# A minibinder against Helicobacter ThiS

## The starting design

The target is the thiamine biosynthesis protein ThiS from Helicobacter, and the binder is a 91-residue minibinder.

Target sequence: MHNETLEKIQILLNGQVYETYSCTITELLGELKINKNIALARNSRVVHAKEWDSVKLEKDDEIEILHFVGGG

Starting design: SNSPVLDLNDWKNWTPEQLASFKARMEKKPRLYAEMYADVGTESALEILGKLVRKLGISKSARRKIRKVLRRFRKKNPELTFVDDVIAMVQ

Predicted starting complex, target first:
């Protein structure tokens, strides 16, 4: 039986093709190891922090992230 | 270490390719970028926007769109007088 519970998708992140298993914006930010001083846009619309847990990533999403904290 | 998300406080150390990519994305969607900086809304974030617009030589048409967003933000936030300085940087 085929049971596909983890699916890698391809998005465009800051102009680069990026593959991820993350399902939500919050999960993507955790994967990138960033958690504050961030602005994020999805498909040319700002996504406010209150929405990050609920917005699901989809194949070919265009994600822009601005990060304002020194060091990784 | 080749993260697609760079620290904007460290823009002076970005490679020419990273600067070119950032410039191209800001040129393509200048209003969106300005809205993103305004969503953060801090003096330091908006100062970085102004510095990058000047350093990267962002086009006159893109700067005009950025200023429009900043003026709307300033109007809605009359206590944030530092925004006037950023608008001047983006002239």
């Amino acid at each position: 039986m085929h049971n596909e519970t983890l699916e890698k998708i391809q998005i465009l992140l800051n102009g680069q093709v990026y593959e991820t298993y993350s399902c939500t914006i919050t999960e993507l930010l955790g994967e990138l190891k960033i958690n504050k001083n961030i602005a994020l846009a999805r498909n040319s619309r700002v996504v406010h922090a209150k929405e990050w847990d609920s917005v699901k990533l989809e194949k070919d999403d265009e994600i822009e992230i601005l990060h304002f904290v020194g060091g990784g | 270490s080749n993260s697609p998300v760079l620290d904007l406080n460290d823009w002076k150390n970005w490679t020419p390719e990273q600067l070119a990519s950032f410039k191209a994305r800001m040129e393509k969607k200048p209003r969106l970028y300005a809205e993103m900086y305004a969503d953060v809304g801090t003096e330091s974030a908006l100062e970085i926007l102004g510095k990058l617009v000047r350093k990267l030589g962002i086009s006159k048409s893109a700067r005009r769109k950025i200023r429009k967003v900043l003026r709307r933000f300033r109007k809605k936030n009359p206590e944030l007088t530092f925004v006037d300085d950023v608008i001047a940087m983006v002239q």

The binder's N-terminal loop runs along the target strand that ends at His67, and its helix 2 lies across target Ala39, Ala41 and Leu66. Helix 1 approaches target Asn14 and Glu64, while helix 3 meets target Phe68. All structures and effects described here come from a predictive model, not from measurement, and real binding may differ.

Each variant makes one substitution in the best design so far and is compared with it. Initially that is the starting design.

## Helix 2 and the N-terminal loop

The first variant changes binder Leu32 to Trp. The leucine, in helix 2, rests against target Ala41, Ser44 and Arg45. Predicted binding with this substitution worsens sharply. The tryptophan keeps only Ser44, although binder Met36 gains target Ile65. The broad, rigid ring probably cannot settle where the leucine fits.

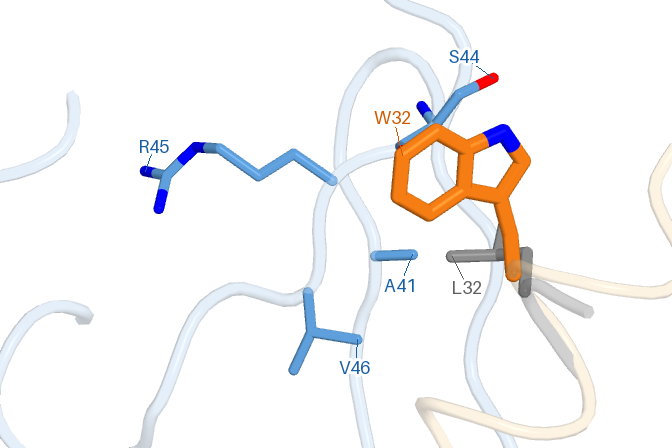
Leu32 to Trp beside target Ala41, Ser44, Arg45 and Val46, with the old side chain gray, the new one orange and target residues blue. In every panel, a dashed line is a polar contact in that particular model; the description keeps to bonds found in a majority of the models.

Binder Asn9 to Ala trims a loop residue that only grazes target Phe68, Val69 and Gly70. Assuming the binder acquires it, the complex is expected to be about as stable as before. Alanine skims target His67, Phe68 and Gly70, so the amide seems to contribute little here.

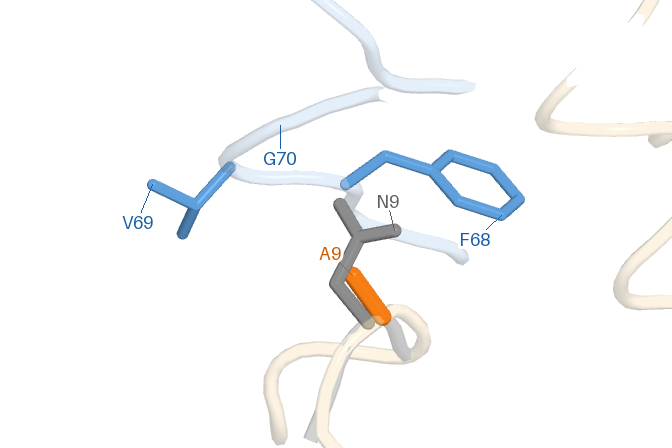
Asn9 to Ala near target Phe68, Val69 and Gly70.

Binder Glu35 to Lys reverses a charge in helix 2, where the glutamate just reaches target Val46. If it is introduced, predicted binding stays about the same. Lysine makes the same faint contact, and neither residue has a charged partner on the target, which may explain the indifference.

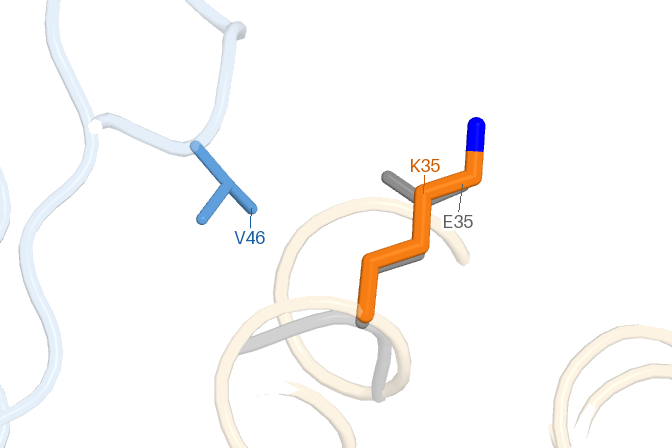
Glu35 to Lys near target Val46.

Binder Met36 to Ile alters a helix 2 residue nestled among target Ala39, Leu40, Ala41, Glu64 and Leu66. Modelled binding with isoleucine is far worse. It loses Leu40 and Glu64, while binder Phe22 and Tyr33 lose target Leu66 and binder Leu32 loses target Arg45. A shorter, branched side chain apparently cannot fill the space as flexible methionine does, and its neighbors suffer too.

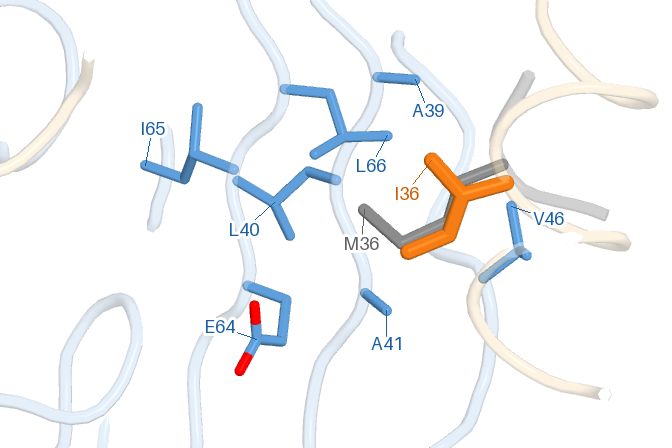
Met36 to Ile among target Ala39, Leu40, Ala41, Glu64 and Leu66.

## The N-terminal loop and helix 3

Binder Val5 to Thr puts a hydroxyl in place of a methyl on a loop residue lying against target Ile65. With this substitution, the complex is predicted to be less stable. Threonine still meets Ile65, and binder Pro4 gains target Leu32, so lost contacts do not explain the result. A polar group may be poorly suited to these hydrophobic surroundings.

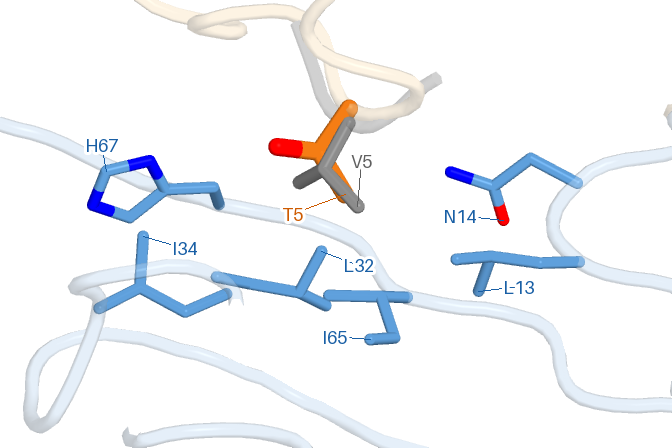
Val5 to Thr near target Leu13, Leu32, Ile34 and Ile65.

Binder Asp7 to Ser shortens a loop residue that touches target Val69 and hydrogen-bonds to its backbone. If serine is introduced, binding is expected to change little. The hydrogen bond disappears, leaving light contact with target His67 and Val69. Binder Pro4 gains target Leu32 and binder Asn9 settles against target Phe68, which may compensate, or the bond may simply be worth little.

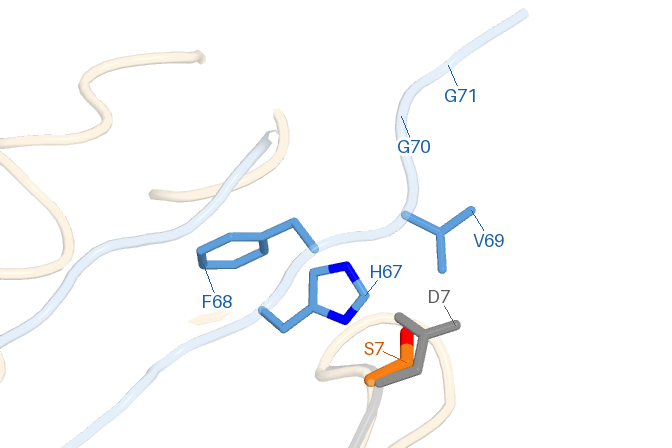
Asp7 to Ser beside target His67, Phe68 and Val69.

Binder Ala45 to Ile enlarges a helix 3 residue that touches target Phe68. Predicted binding with it holds. Isoleucine also meets Phe68, but binder Val40 loses that ring, so the added bulk seems to trade one contact for another.

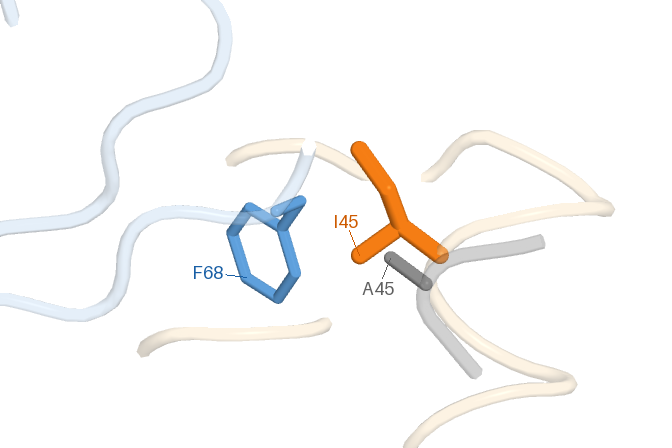
Ala45 to Ile against target Phe68.

Binder Val5 to Tyr replaces the valine on target Ile65 with a large aromatic residue. Assuming the binder acquires it, the modelled complex is less stable. Tyrosine leaves Ile65 for target Leu32, Ile34 and His67. Despite some new loop contacts, the hydrogen bonds from binder Pro4 to target Asn14 and from binder Asp7 to target Val69 are lost, and binder Ile48 leaves target Phe68. The ring probably displaces the loop. Together with the threonine variant, this suggests a site for a compact, nonpolar residue.

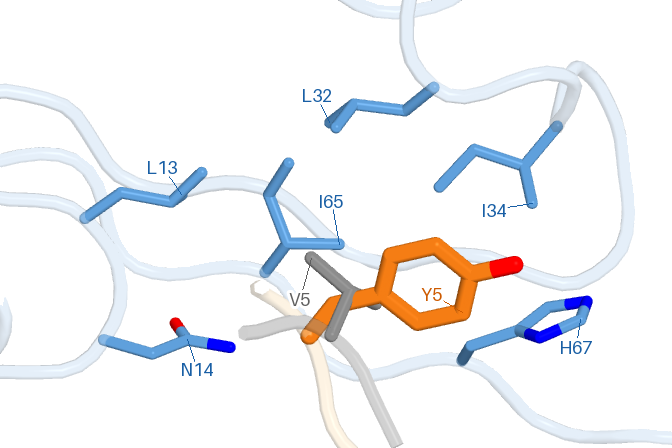
Val5 to Tyr among target Leu32, Ile34, Ile65 and His67.

## Helix 1 and neighboring segments

Binder Arg25 to Gln removes a positive charge from helix 1. The arginine lies against target Asn14 and Glu64, hydrogen-bonding to the backbone of the former and forming a salt bridge with the latter. If glutamine is introduced, predicted binding weakens. It hydrogen-bonds to Glu64 but no longer reaches Asn14. Binder Lys29 picks up a salt bridge to Glu64, yet this apparently cannot replace the arginine's combination of reach and charge.

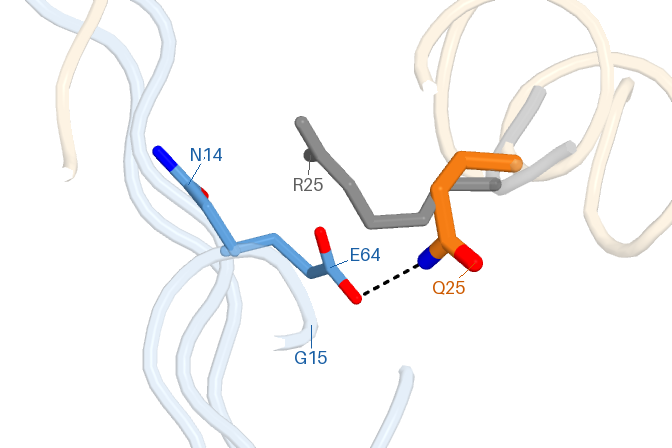
Arg25 to Gln near target Asn14, Gly15 and Glu64.

Binder Met36 to Gln places a polar residue of similar length where methionine contacts target Ala39, Leu40, Ala41, Glu64 and Leu66. Computed binding with it worsens greatly. Glutamine hydrogen-bonds to the backbones of Ala39 and Glu64 and still touches Ala39, Ala41 and Leu66, but loses Leu40. The new bonds probably do not repay the cost of burying an amide. Taken with the isoleucine variant, this implies that both shape and hydrophobicity matter.

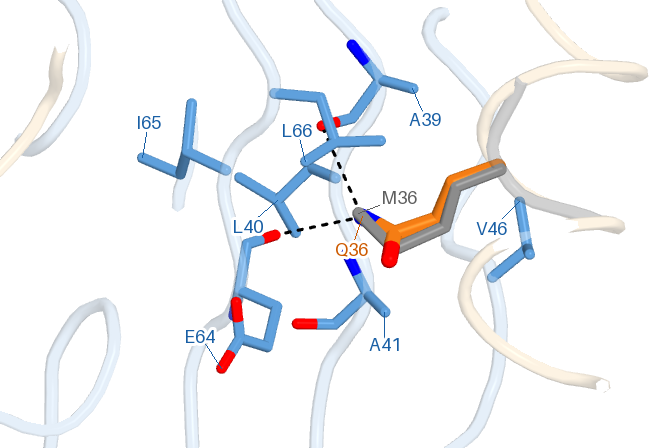
Met36 to Gln among target Ala39, Leu40, Ala41, Glu64 and Leu66.

Binder Arg25 to Tyr puts an aromatic ring in place of the arginine linking target Asn14 and Glu64. With this substitution, the complex is expected to be much less stable. Tyrosine merely leans on Glu64, and binder Tyr33 loses its hydrogen bond and other contact with that glutamate, although binder Lys29 again forms a salt bridge to it. Like glutamine, tyrosine lacks the charge and misses Asn14, and its bulk may also disturb Tyr33.

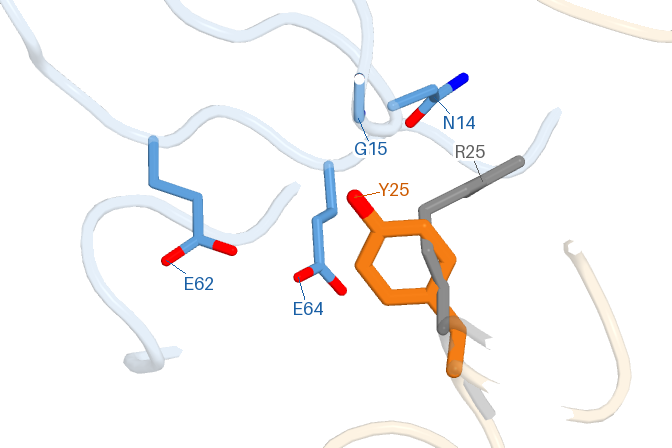
Arg25 to Tyr near target Asn14, Glu62 and Glu64.

Binder Asn9 to Leu makes a hydrophobic residue of the loop asparagine that brushes target Phe68, Val69 and Gly70. If it is introduced, modelled binding stays about level. Leucine sits against Val69, and binder Lys29 fits more closely against target Ser44. As with alanine, the position appears tolerant, perhaps because it lies at the rim of the interface.

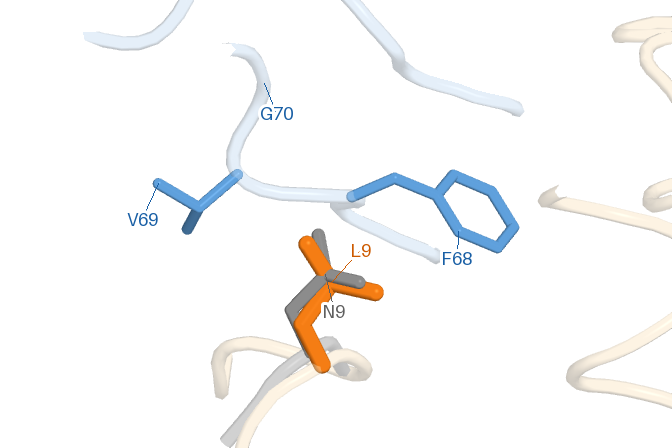
Asn9 to Leu near target Phe68, Val69 and Gly70.

Binder Ser21 to Asn lengthens a helix 1 residue in marginal contact with target Asn14. Predicted binding with it is essentially unchanged. The new amide stays just as peripheral and makes no hydrogen bond to the target.

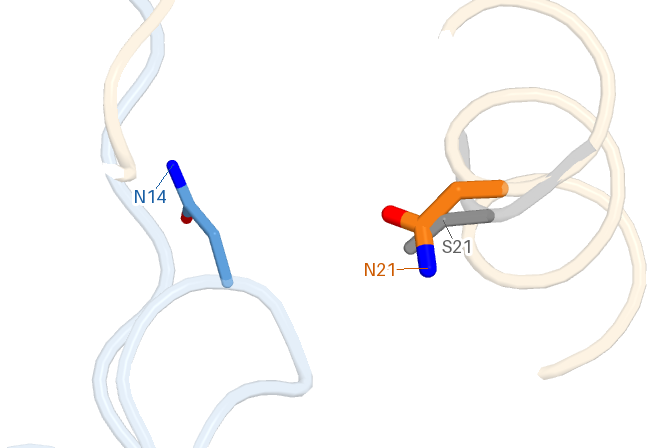
Ser21 to Asn near target Asn14.

## Around target Leu66 and Phe68

Binder Tyr33 to Phe removes the hydroxyl from a helix 2 ring that lies on target Glu64 and Leu66 and hydrogen-bonds to the glutamate. Assuming the binder acquires it, the complex is predicted to be more stable. Phenylalanine gives up the bond but keeps both neighbors, and binder Lys29 draws closer to target Ser44. Glu64 already has binder Arg25 as a partner, so the hydroxyl may cost more to shield from water than its bond returns. This variant becomes the best design so far, and Phe33 is carried forward.

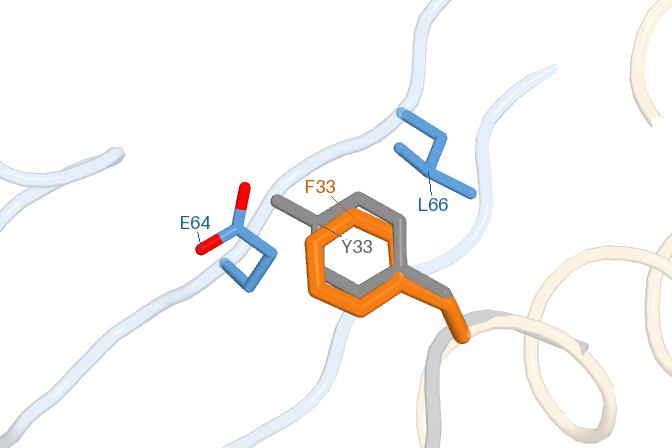
Tyr33 to Phe beside target Glu64 and Leu66.

Binder Tyr37 to Phe alters the ring one helical turn along, which contacts target Leu66 and Phe68 without hydrogen-bonding to the target. If it is added to the Phe33 design, binding is expected to improve. Phenylalanine keeps both contacts. Binder Asn9, Met36 and Thr42 gain target Phe68, Ile65 and Gly72 respectively, while binder Leu8 loses some contact with target His67. A purely nonpolar ring probably suits this hydrophobic patch better. The best design so far now carries Phe33 and Phe37.

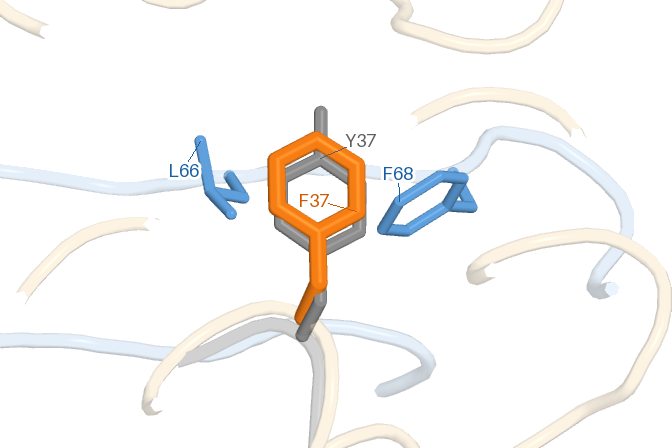
Tyr37 to Phe against target Leu66 and Phe68.

Binder Asp39 to Gln changes a helix 2 residue that touches target Val46 and hydrogen-bonds to target His48. Modelled binding with it holds. Glutamine lies against target Ala39, Val46 and His48 without the hydrogen bond, and binder Val40 loses target Ala39. The gains and losses seem to cancel, and Asp39 stays.

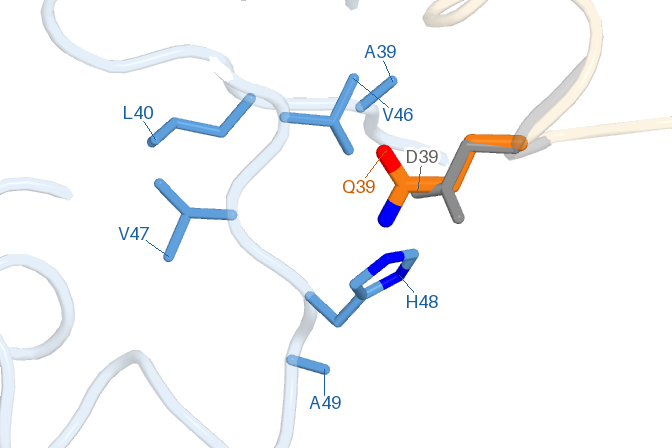
Asp39 to Gln near target Ala39, Val46 and His48.

Binder Leu8 to Ala shrinks a loop residue that contacts target Leu66 and Phe68 and forms a backbone-to-backbone hydrogen bond with target His67. With alanine, the complex is predicted to be about as stable as before. The backbone bond and the Phe68 contact survive, though both this position and binder Phe33 lose target Leu66. The backbone pairing may matter more than the side chain. The substitution is not carried forward.

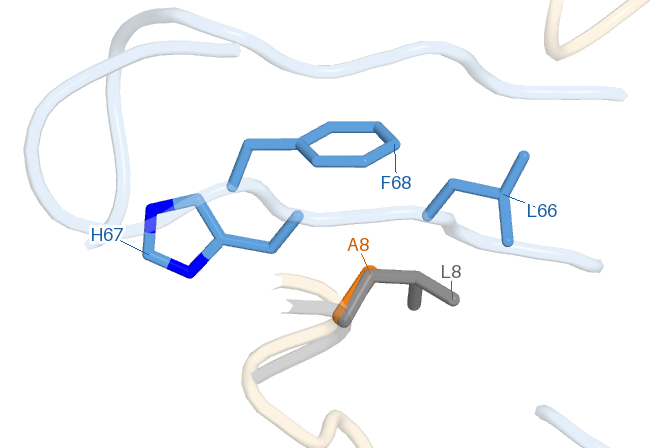
Leu8 to Ala beside target Leu66, His67 and Phe68.

## The resulting design

The best design overall combines Tyr33 to Phe with Tyr37 to Phe. It is predicted to bind far better than the starting design, and its interface is modelled with confidence.

Final design: SNSPVLDLNDWKNWTPEQLASFKARMEKKPRLFAEMFADVGTESALEILGKLVRKLGISKSARRKIRKVLRRFRKKNPELTFVDDVIAMVQ

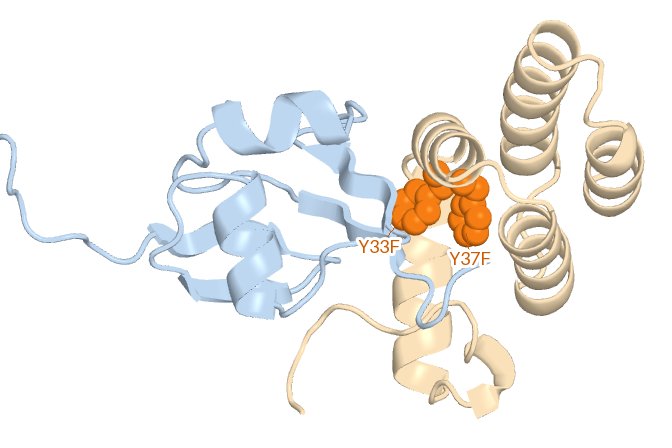
The whole final complex, with the target pale blue, the binder pale orange and the side chains that differ from the start as orange spheres.

## What the target wants from a binder

The predictions favor a closely fitting hydrophobic face on helix 2, covering target Ala39, Ala41, Leu66 and Phe68. Binder position 36 needs the long, flexible, nonpolar side chain of methionine, and position 32 does much better with leucine than with tryptophan. At binder positions 33 and 37, phenylalanine is preferred to tyrosine, even at the price of a hydrogen bond.

Beside this face, the predictions favor arginine at binder position 25, linking target Asn14 and Glu64, and compact, nonpolar valine at position 5, against target Ile65. The backbone bond from binder position 8 to target His67 looks worth preserving, although no variant tests its removal. Binder positions 7, 8, 9, 21, 35, 39 and 45 accept the substitutions tried with no clear predicted gain or loss.

The changes to avoid in the binder are bulky rings at positions 5, 25 and 32, polar groups at 5 and 36, branching next to the backbone at 36, and loss of the long, positively charged side chain at 25.